# Substitutions in a nanobody against a Sphingomonadaceae DUF3168 domain-containing protein

The nanobody covered a mostly helical surface of its target, a DUF3168 domain-containing protein from Sphingomonadaceae, where aromatic and aliphatic side chains lay among charged ones, most of them basic.

Target sequence: MSGADVVTGSDIIGALLRGYEPLTRFVPSDRIKAGRLGTTPLPALVITMISSVDRQTLKRGRMVRRTDRISVTVRAESHRDRKFAIRLIRLACADRTGRIAGAERVSVLTAGKGPEVDGPADSFEQAQDFKVSFDEPAF

Starting nanobody: DVQLVESGGGLVQPGGSLRLSCAASESILPGQLMAWYRQGPGEQRELVAVIISEDLIRYADSVKGRFTISRDNAKNMVYLLMSNLRPEDTAVYYCNRGRDGPWGQGTQVTVSS

Predicted complex (target, then binder):
């Protein structure tokens, strides 16, 4: 089993965001980034992994239960656009379950919102966090 | 689970107006997204308007300034007021709760002289 094939909570969130048409009509898929926004036109989203934990189970399988805390930060040109994007992010990701991005038994729960803050060039930023739980191969 | 029934379509001349209605079988919670989509002959379904709340509304560029989405949560209704209709607005119109899922029957709007 290759480590290059391991799905992360960021991959799951990215798939959910890009698969939700009301969101991608407002924030095109090429403005949904992992890590950094750089010179990306606004509105834009950045997906960041905050933490990852494994829970050992008593099950005799090659799977462990993994929970990633994922932050989705919106940067927008106005308060209204930030507010709209945050709502769309929640609608795309919250309470989703099943097989997503190749990961099994996915469960996505909201895990709080960050403060509304000023960003670069008078932009408007806020983060929405999620806890993403899924089964991962164990070694 | 929630049933959505579209109505109010019809035949109208260019420049005319129609109001579409979407009746929901269950309460529409505040903050819940409601949307209108449309699909013309041989075309892909496209998003026309989105409402999350009275201050969070977006329109497709092709209808901005002509269409108005609104909701009445007490009546479990969503509306699309269409003004200054054009032949390009001819389509079956659908409402949706903002997720992929079963679509209703839709309501036909035909704009023709």
């Amino acid at each position: 089993m290759s480590g290059a094939d391991v799905v992360t909570g960021s991959d799951i969130i990215g798939a959910l965001l890009r698969g939700y048409e009301p969101l991608t009509r407002f924030v095109p898929s090429d403005r949904i980034k992992a890590g950094r926004l750089g010179t990306t036109p606004l509105p834009a989203l950045v997906i960041t992994m905050i933490s990852s934990v494994d829970r050992q189970t008593l099950k005799r399988g090659r799977m462990v239960r993994r929970t990633d805390r994922i932050s989705v930060t919106v940067r927008a040109e106005s308060h209204r656009d930030r507010k709209f994007a945050i709502r769309l992010i929640r609608l795309a990701c919250a309470d989703r379950t099943g097989r997503i991005a190749g990961a099994e038994r996915v469960s996505v729960l909201t895990a709080g919102k960050g403060p509304e803050v000023d960003g670069p060039a008078d932009s408007f930023e806020q983060a929405q966090d999620f806890k993403v739980s899924f089964d991962e191969p164990a070694f | 689970d929630v049933q959505l029934v579209e109505s109010g379509g019809g035949l109208v001349q260019p420049g005319g107006s129609l109001r579409l209605s979407c009746a929901a079988s269950e309460s529409i919670l505040p903050g819940q997204l409601m949307a209108w989509y449309r699909q013309g002959p041989g075309e892909q379904r496209e998003l026309v308007a989105v409402i999350i709340s009275e201050d969070l509304i977006r329109y497709a560029d092709s209808v901005k300034g002509r269409f108005t989405i609104s909701r009445d949560n007490a009546k479990n209704m969503v509306y699309l007021l269409m003004s200054n209709l054009r032949p390009e607005d001819t389509a079956v119109y659908y409402c949706n709760r903002g997720r992929d899922g079963p679509w209703g029957q839709g309501t036909q709007v035909t704009v023709s002289s």

All structures and binding outcomes here came from computation, not measurement. Numbering runs sequentially along each chain, without an antibody scheme.

At the start, the binder's CDR2 gathered around target Phe84, Leu33 of CDR1 lay against target Pro22 and Leu91, and Arg99 of CDR3 reached target Tyr20. Each step was made from, and compared with, the best design so far, called the reference.

Step 1. Changing binder leucine 33 to valine and aspartate 100 to serine was predicted to weaken binding. Leu33 had rested on target Pro22 and Leu91, whereas Asp100 in CDR3 had no stable partner. The shorter valine may have fallen short of that surface, but the variant could not be placed reliably, and the two effects were not separated.

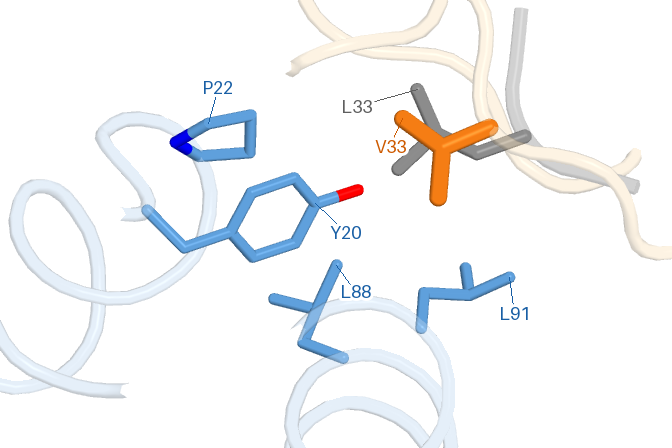
Leucine 33 to valine, with the old side chain in gray, the new one in orange, and target Tyr20, Pro22, Leu88 and Leu91 in blue. Each close-up shows one of several predicted models, with close polar atoms joined by dashes; the text goes by what most predictions agree on, which may be fewer bonds.

Step 2. With valine 50 to tryptophan and arginine 99 to phenylalanine, the binder came out behind in the prediction. Val50 in CDR2 had touched target Phe84, and Arg99 had hydrogen-bonded to the backbone of target Leu91. Tryptophan may have crowded the interface, and a phenylalanine side chain cannot donate that bond, but no dependable complex emerged to check either idea.

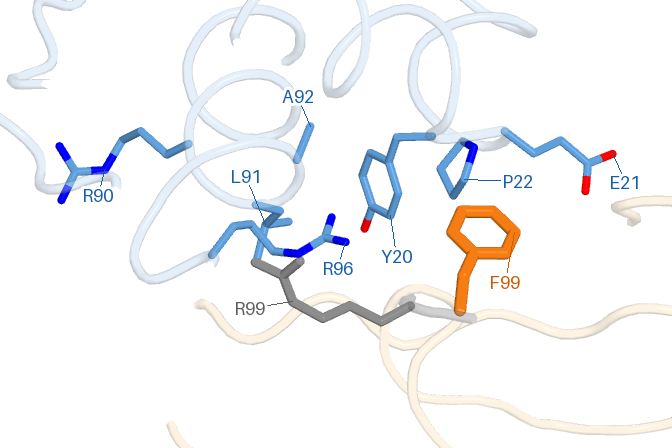
Arginine 99 to phenylalanine, overlaid on the earlier pose near target Tyr20, Leu91 and Arg96.

Step 3. Binder leucine 33 to asparagine, together with arginine 58 to histidine, was predicted to be strongly deleterious. Arg58 in CDR2 had lain against target Phe26 and Phe84 and formed a salt bridge with Asp81. The new arrangement was uncertain, though a polar amide in place of Leu33 plausibly suited its nonpolar neighbours poorly.

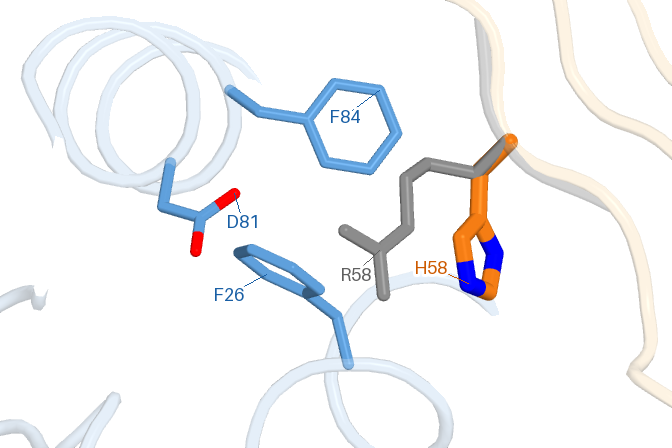
Arginine 58 to histidine, overlaid on the earlier pose beside target Phe26, Asp81 and Phe84.

Step 4. A binder carrying glycine 98 to histidine was predicted to bind more weakly. This CDR3 glycine had only grazed target Tyr20 and Pro22. The ring may have lacked room, or the loop may have needed glycine's flexibility; the modelled complex was too uncertain to decide.

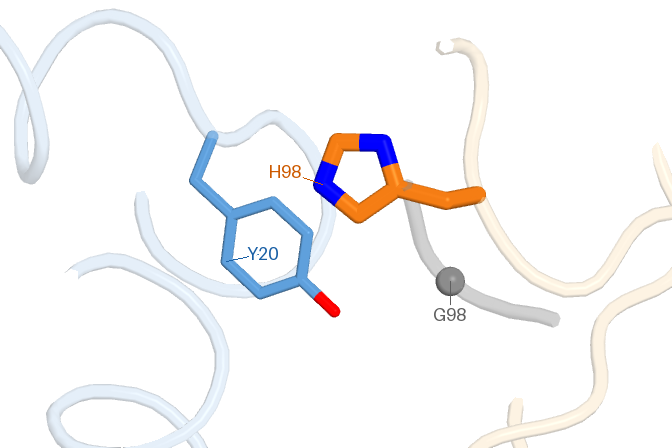
Glycine 98 to histidine, beside target Tyr20.

Step 5. Binder leucine 33 to proline with arginine 99 to asparagine came out far behind in the prediction. Both original residues had engaged target Leu91, and the variant found no convincing placement. Proline could have distorted CDR1, while asparagine probably lacked arginine's reach.

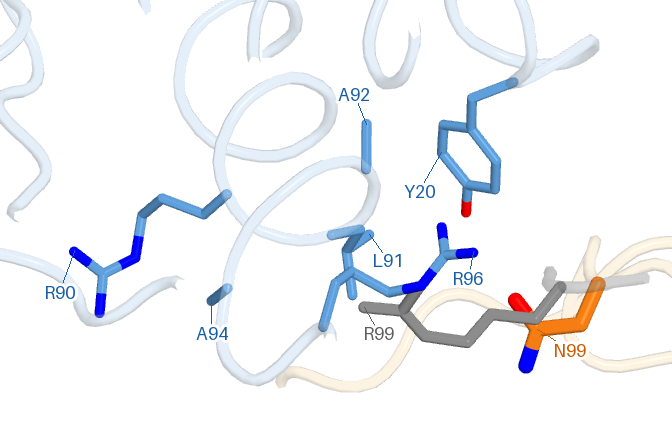
Arginine 99 to asparagine, overlaid on the earlier pose near target Tyr20, Leu91 and Arg96.

Step 6. Converting binder isoleucine 52 to aspartate and leucine 56 to arginine was predicted to weaken binding greatly. Both CDR2 residues had contacted target Phe84, with Ile52 also meeting Arg87 and Leu88, and Leu56 meeting Lys83. No trustworthy geometry resulted, but burying charges against an aromatic patch was a likely cost. The starting design remained the reference.

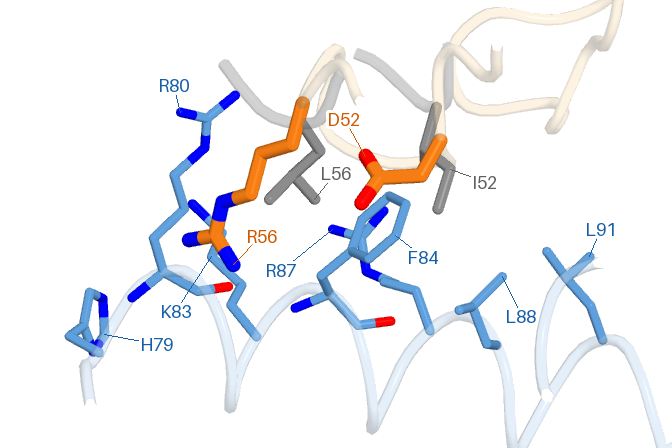
Isoleucine 52 to aspartate and leucine 56 to arginine, overlaid on the earlier pose around target Lys83, Phe84, Arg87 and Leu88.

Step 7. With arginine 58 to alanine, the binder was predicted to bind much more tightly and became the reference. Alanine kept the contact with target Phe84 but gave up Phe26 and the salt bridge to Asp81. Lost contacts alone could not explain a gain; presumably, accommodating a long, charged side chain beside two phenylalanines had cost more than the salt bridge repaid.

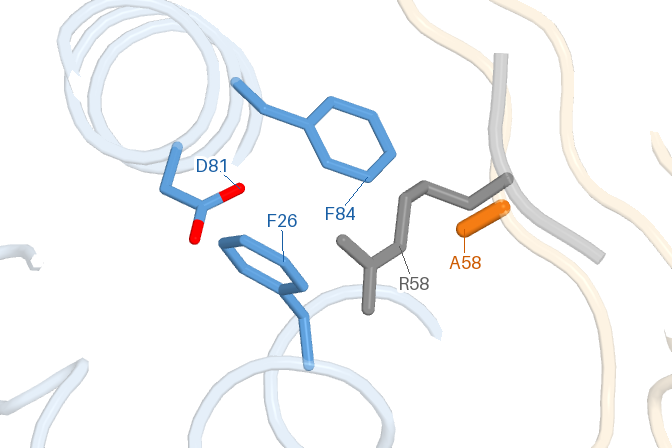
Arginine 58 to alanine, with target Phe26, Asp81 and Phe84.

Step 8. Binder glycine 31 to aspartate was predicted to be roughly neutral and was not kept. In CDR1, a backbone hydrogen bond to target Arg87 gave way to a salt bridge with the same residue. The exchange seemed even, perhaps because pairing charges also strips them of water.

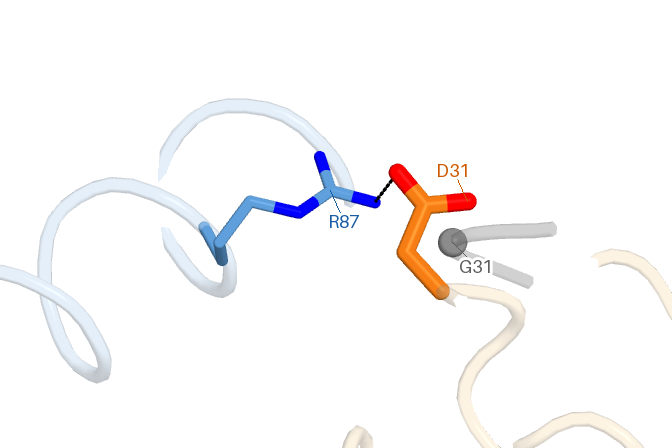
Glycine 31 to aspartate, beside target Arg87.

Step 9. Binder glycine 31 to asparagine and alanine 58 to leucine were together predicted to strengthen binding, and both entered the reference. Asn31 only brushed target Arg87, but Leu58 spanned target Arg25, Phe26 and Phe84. Elsewhere, binder Asp100 gained a salt bridge to target Arg96, framework Leu47 gained a backbone hydrogen bond to target Glu21, and binder Val50 replaced Leu33 against target Pro22. Uncharged filling of the aromatic site was a plausible contributor, although neither substitution was tested alone.

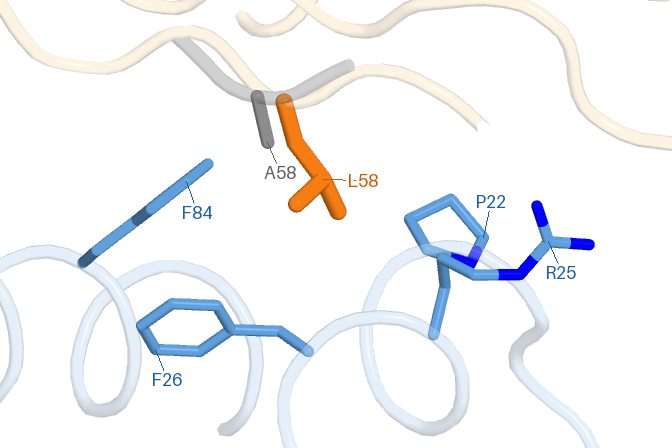
Alanine 58 to leucine, among target Pro22, Arg25, Phe26 and Phe84.

Step 10. Changing binder leucine 56 to asparagine and arginine 99 to lysine was predicted to be highly deleterious. Asn56 kept target Phe84 but lost Lys83, and binder Asp55 and Ile57 lost their backbone hydrogen bonds to target Arg80. Lys99 bonded to the backbone of target Leu91 but lacked arginine's packing against Tyr20, Ala92 and Arg96, while staying near Arg96's positive charge. Either site could have accounted for the decline.

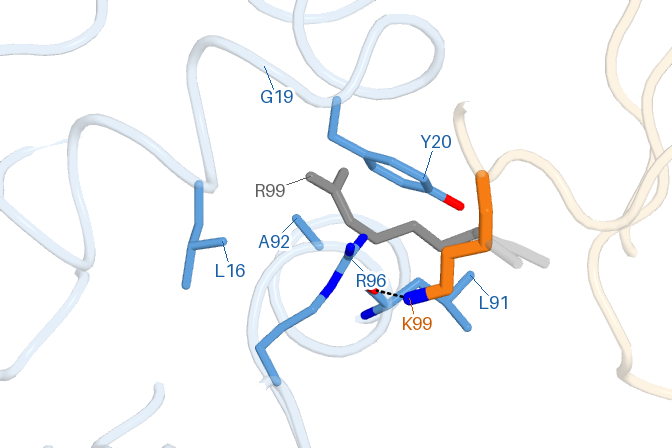
Arginine 99 to lysine, with target Tyr20, Leu91, Ala92 and Arg96.

Step 11. Leucine 56 to glutamate and arginine 99 to valine left the binder far behind in the prediction. Glu56 retained target Phe84 and formed a salt bridge with Arg87, yet both backbone bonds to target Arg80 disappeared again. Val99 removed the like charge near target Arg96 but scarcely reached Tyr20. Better charge matching apparently could not offset the lost packing and hydrogen bonds.

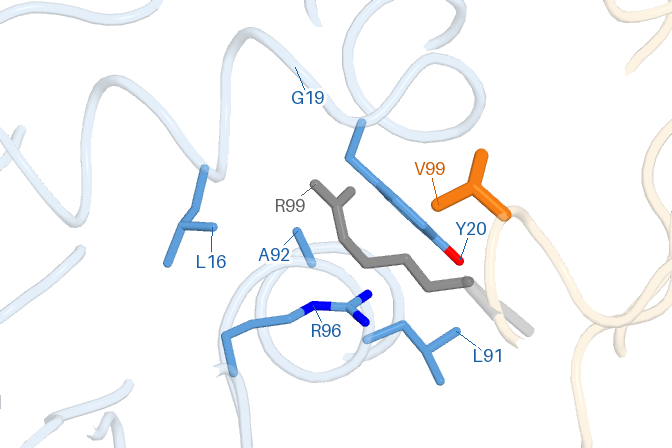
Arginine 99 to valine, with target Tyr20, Leu91, Ala92 and Arg96.

Step 12. Binder aspartate 100 to asparagine was predicted to weaken binding. The salt bridge to target Arg96 vanished, and asparagine found no lasting contact. Since the two side chains are nearly the same size, the charge was probably what mattered.

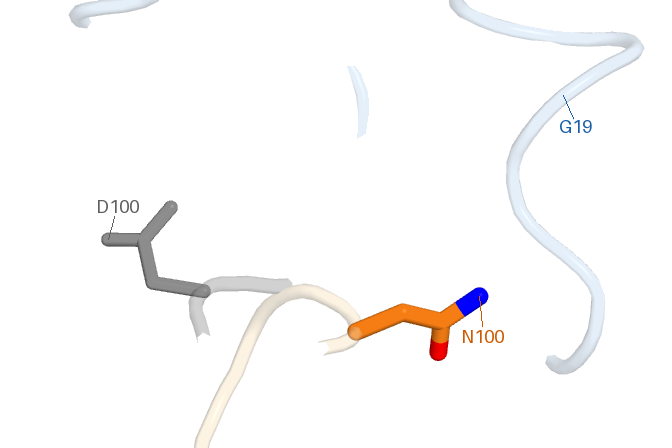
Aspartate 100 to asparagine near target Gly19, with the old binder overlaid on the new pose.

Step 13. After leucine 58 to isoleucine, the binder was predicted to bind far more weakly. Ile58 held target Phe26 but lost Arg25 and Phe84. Binder Leu33 and Ile52 gained packing, while Leu47 and Leu56 lost some and Ile57 lost its backbone bond to target Arg80. Branching closer to the backbone seemed to shift the fit, suggesting that this site needed a particular shape as well as hydrophobicity.

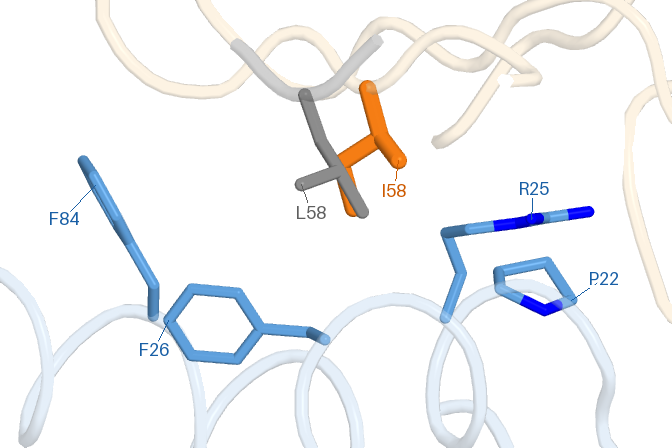
Leucine 58 to isoleucine, among target Pro22, Arg25, Phe26 and Phe84.

Step 14. Binder methionine 34 to isoleucine with valine 50 to glutamine was predicted to be beneficial, and the pair joined the reference. Gln50 preserved valine's contact with target Pro22 and added a hydrogen bond to its backbone. Binder Asn31 now bonded to target Arg87, Ile52 reached target Leu88, and Leu33 moved from target Leu91 to Pro22, while Leu47 lost its bond to target Glu21 and its Pro22 contact. Glutamine's bond offered an explanation, but position 34 in CDR1, despite having no consistent target contact before or after, could have helped indirectly.

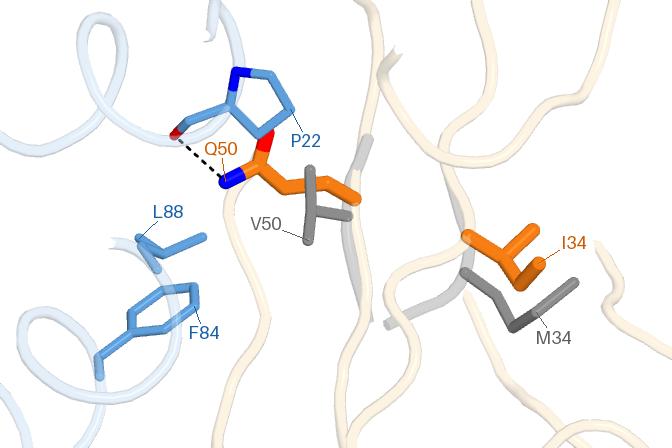
Valine 50 to glutamine and methionine 34 to isoleucine, with target Pro22, Phe84 and Leu88.

Step 15. Binder isoleucine 52 to methionine came out far behind in the prediction. Methionine retained target Phe84, Leu88 and Leu91 and added Arg87, while binder Arg99 stopped packing against target Arg96. These contacts did not explain so large a drop; ordering a more flexible side chain may have contributed.

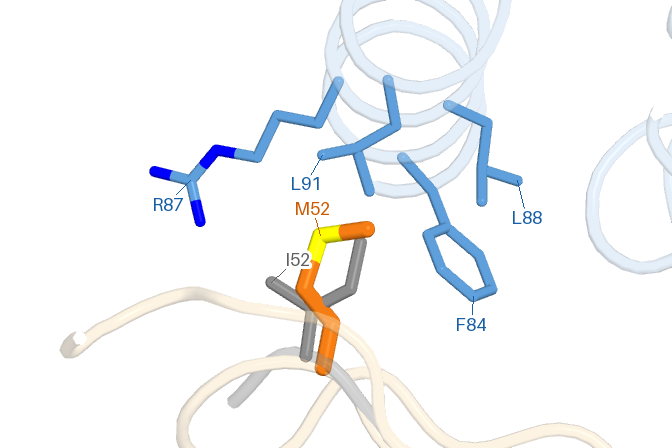
Isoleucine 52 to methionine, with target Phe84, Arg87, Leu88 and Leu91.

Step 16. Binder leucine 33 to tyrosine and isoleucine 52 to leucine were predicted to weaken binding severely. Tyr33 left target Pro22 for Leu88 and Leu91, which position 52 surrendered while keeping Phe84 and gaining Arg87. Despite new contacts from binder Gln50, Leu56 and Gly98, Asn31 lost its bond to target Arg87, Asp55 its salt bridge to target Lys83, and Arg99 its contact with target Tyr20. The bulky ring may have displaced its neighbour, though leucine's different branching could also have been responsible.

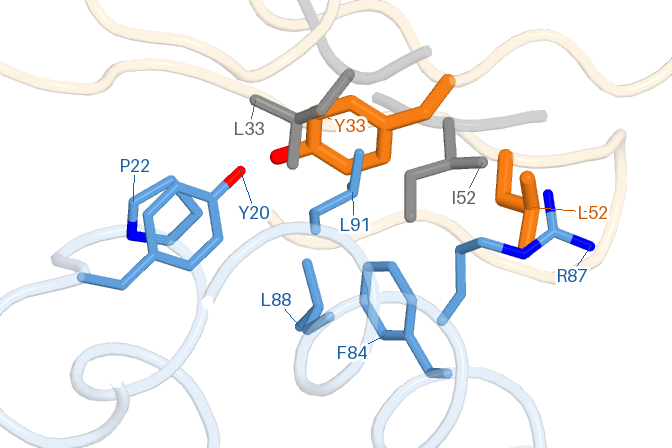
Leucine 33 to tyrosine and isoleucine 52 to leucine, with target Pro22, Phe84, Arg87, Leu88 and Leu91.

The best design overall came from step 14 and was predicted to bind much more tightly than the start, with a confidently modelled interface. It carried the new residues Asn31, Ile34, Gln50 and Leu58.

Final nanobody: DVQLVESGGGLVQPGGSLRLSCAASESILPNQLIAWYRQGPGEQRELVAQIISEDLILYADSVKGRFTISRDNAKNMVYLLMSNLRPEDTAVYYCNRGRDGPWGQGTQVTVSS

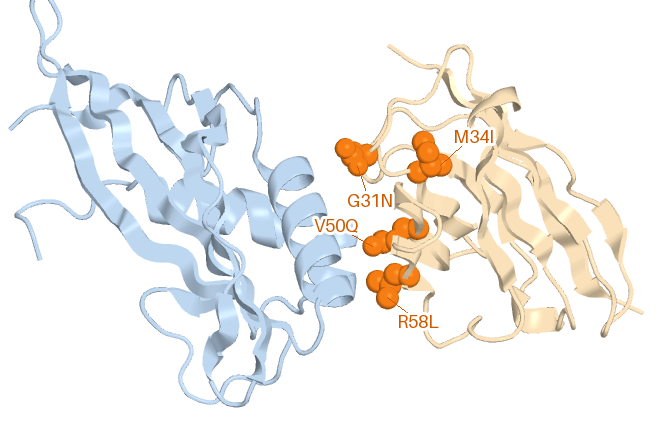
The final complex, with the target in pale blue, the binder in pale orange, and side chains that differ from the start as orange spheres.

Against this target, the predictions favored a closely fitted hydrophobic CDR2, with binder Ile52, Leu56 and Leu58 surrounding target Phe84. Position 58 did far better with alanine than arginine, and with leucine than isoleucine; at position 52, every variant lacking isoleucine fell far behind. Beside this core, binder Asp55 and Ile57 held target Arg80 through backbone hydrogen bonds, and Asp55 paired with target Lys83.

Around it, the favored binder placed Leu33 and Gln50 on target Pro22, Asn31 at target Arg87, and the long Arg99 across target Tyr20 and the Leu91 backbone. Glycine was preferred to histidine at 98, and aspartate to asparagine at 100, although that salt bridge was not evident in the final complex. The predictions argued against bringing charges onto the aromatic patch, trading packing for a salt bridge, and treating similar hydrophobic side chains as interchangeable.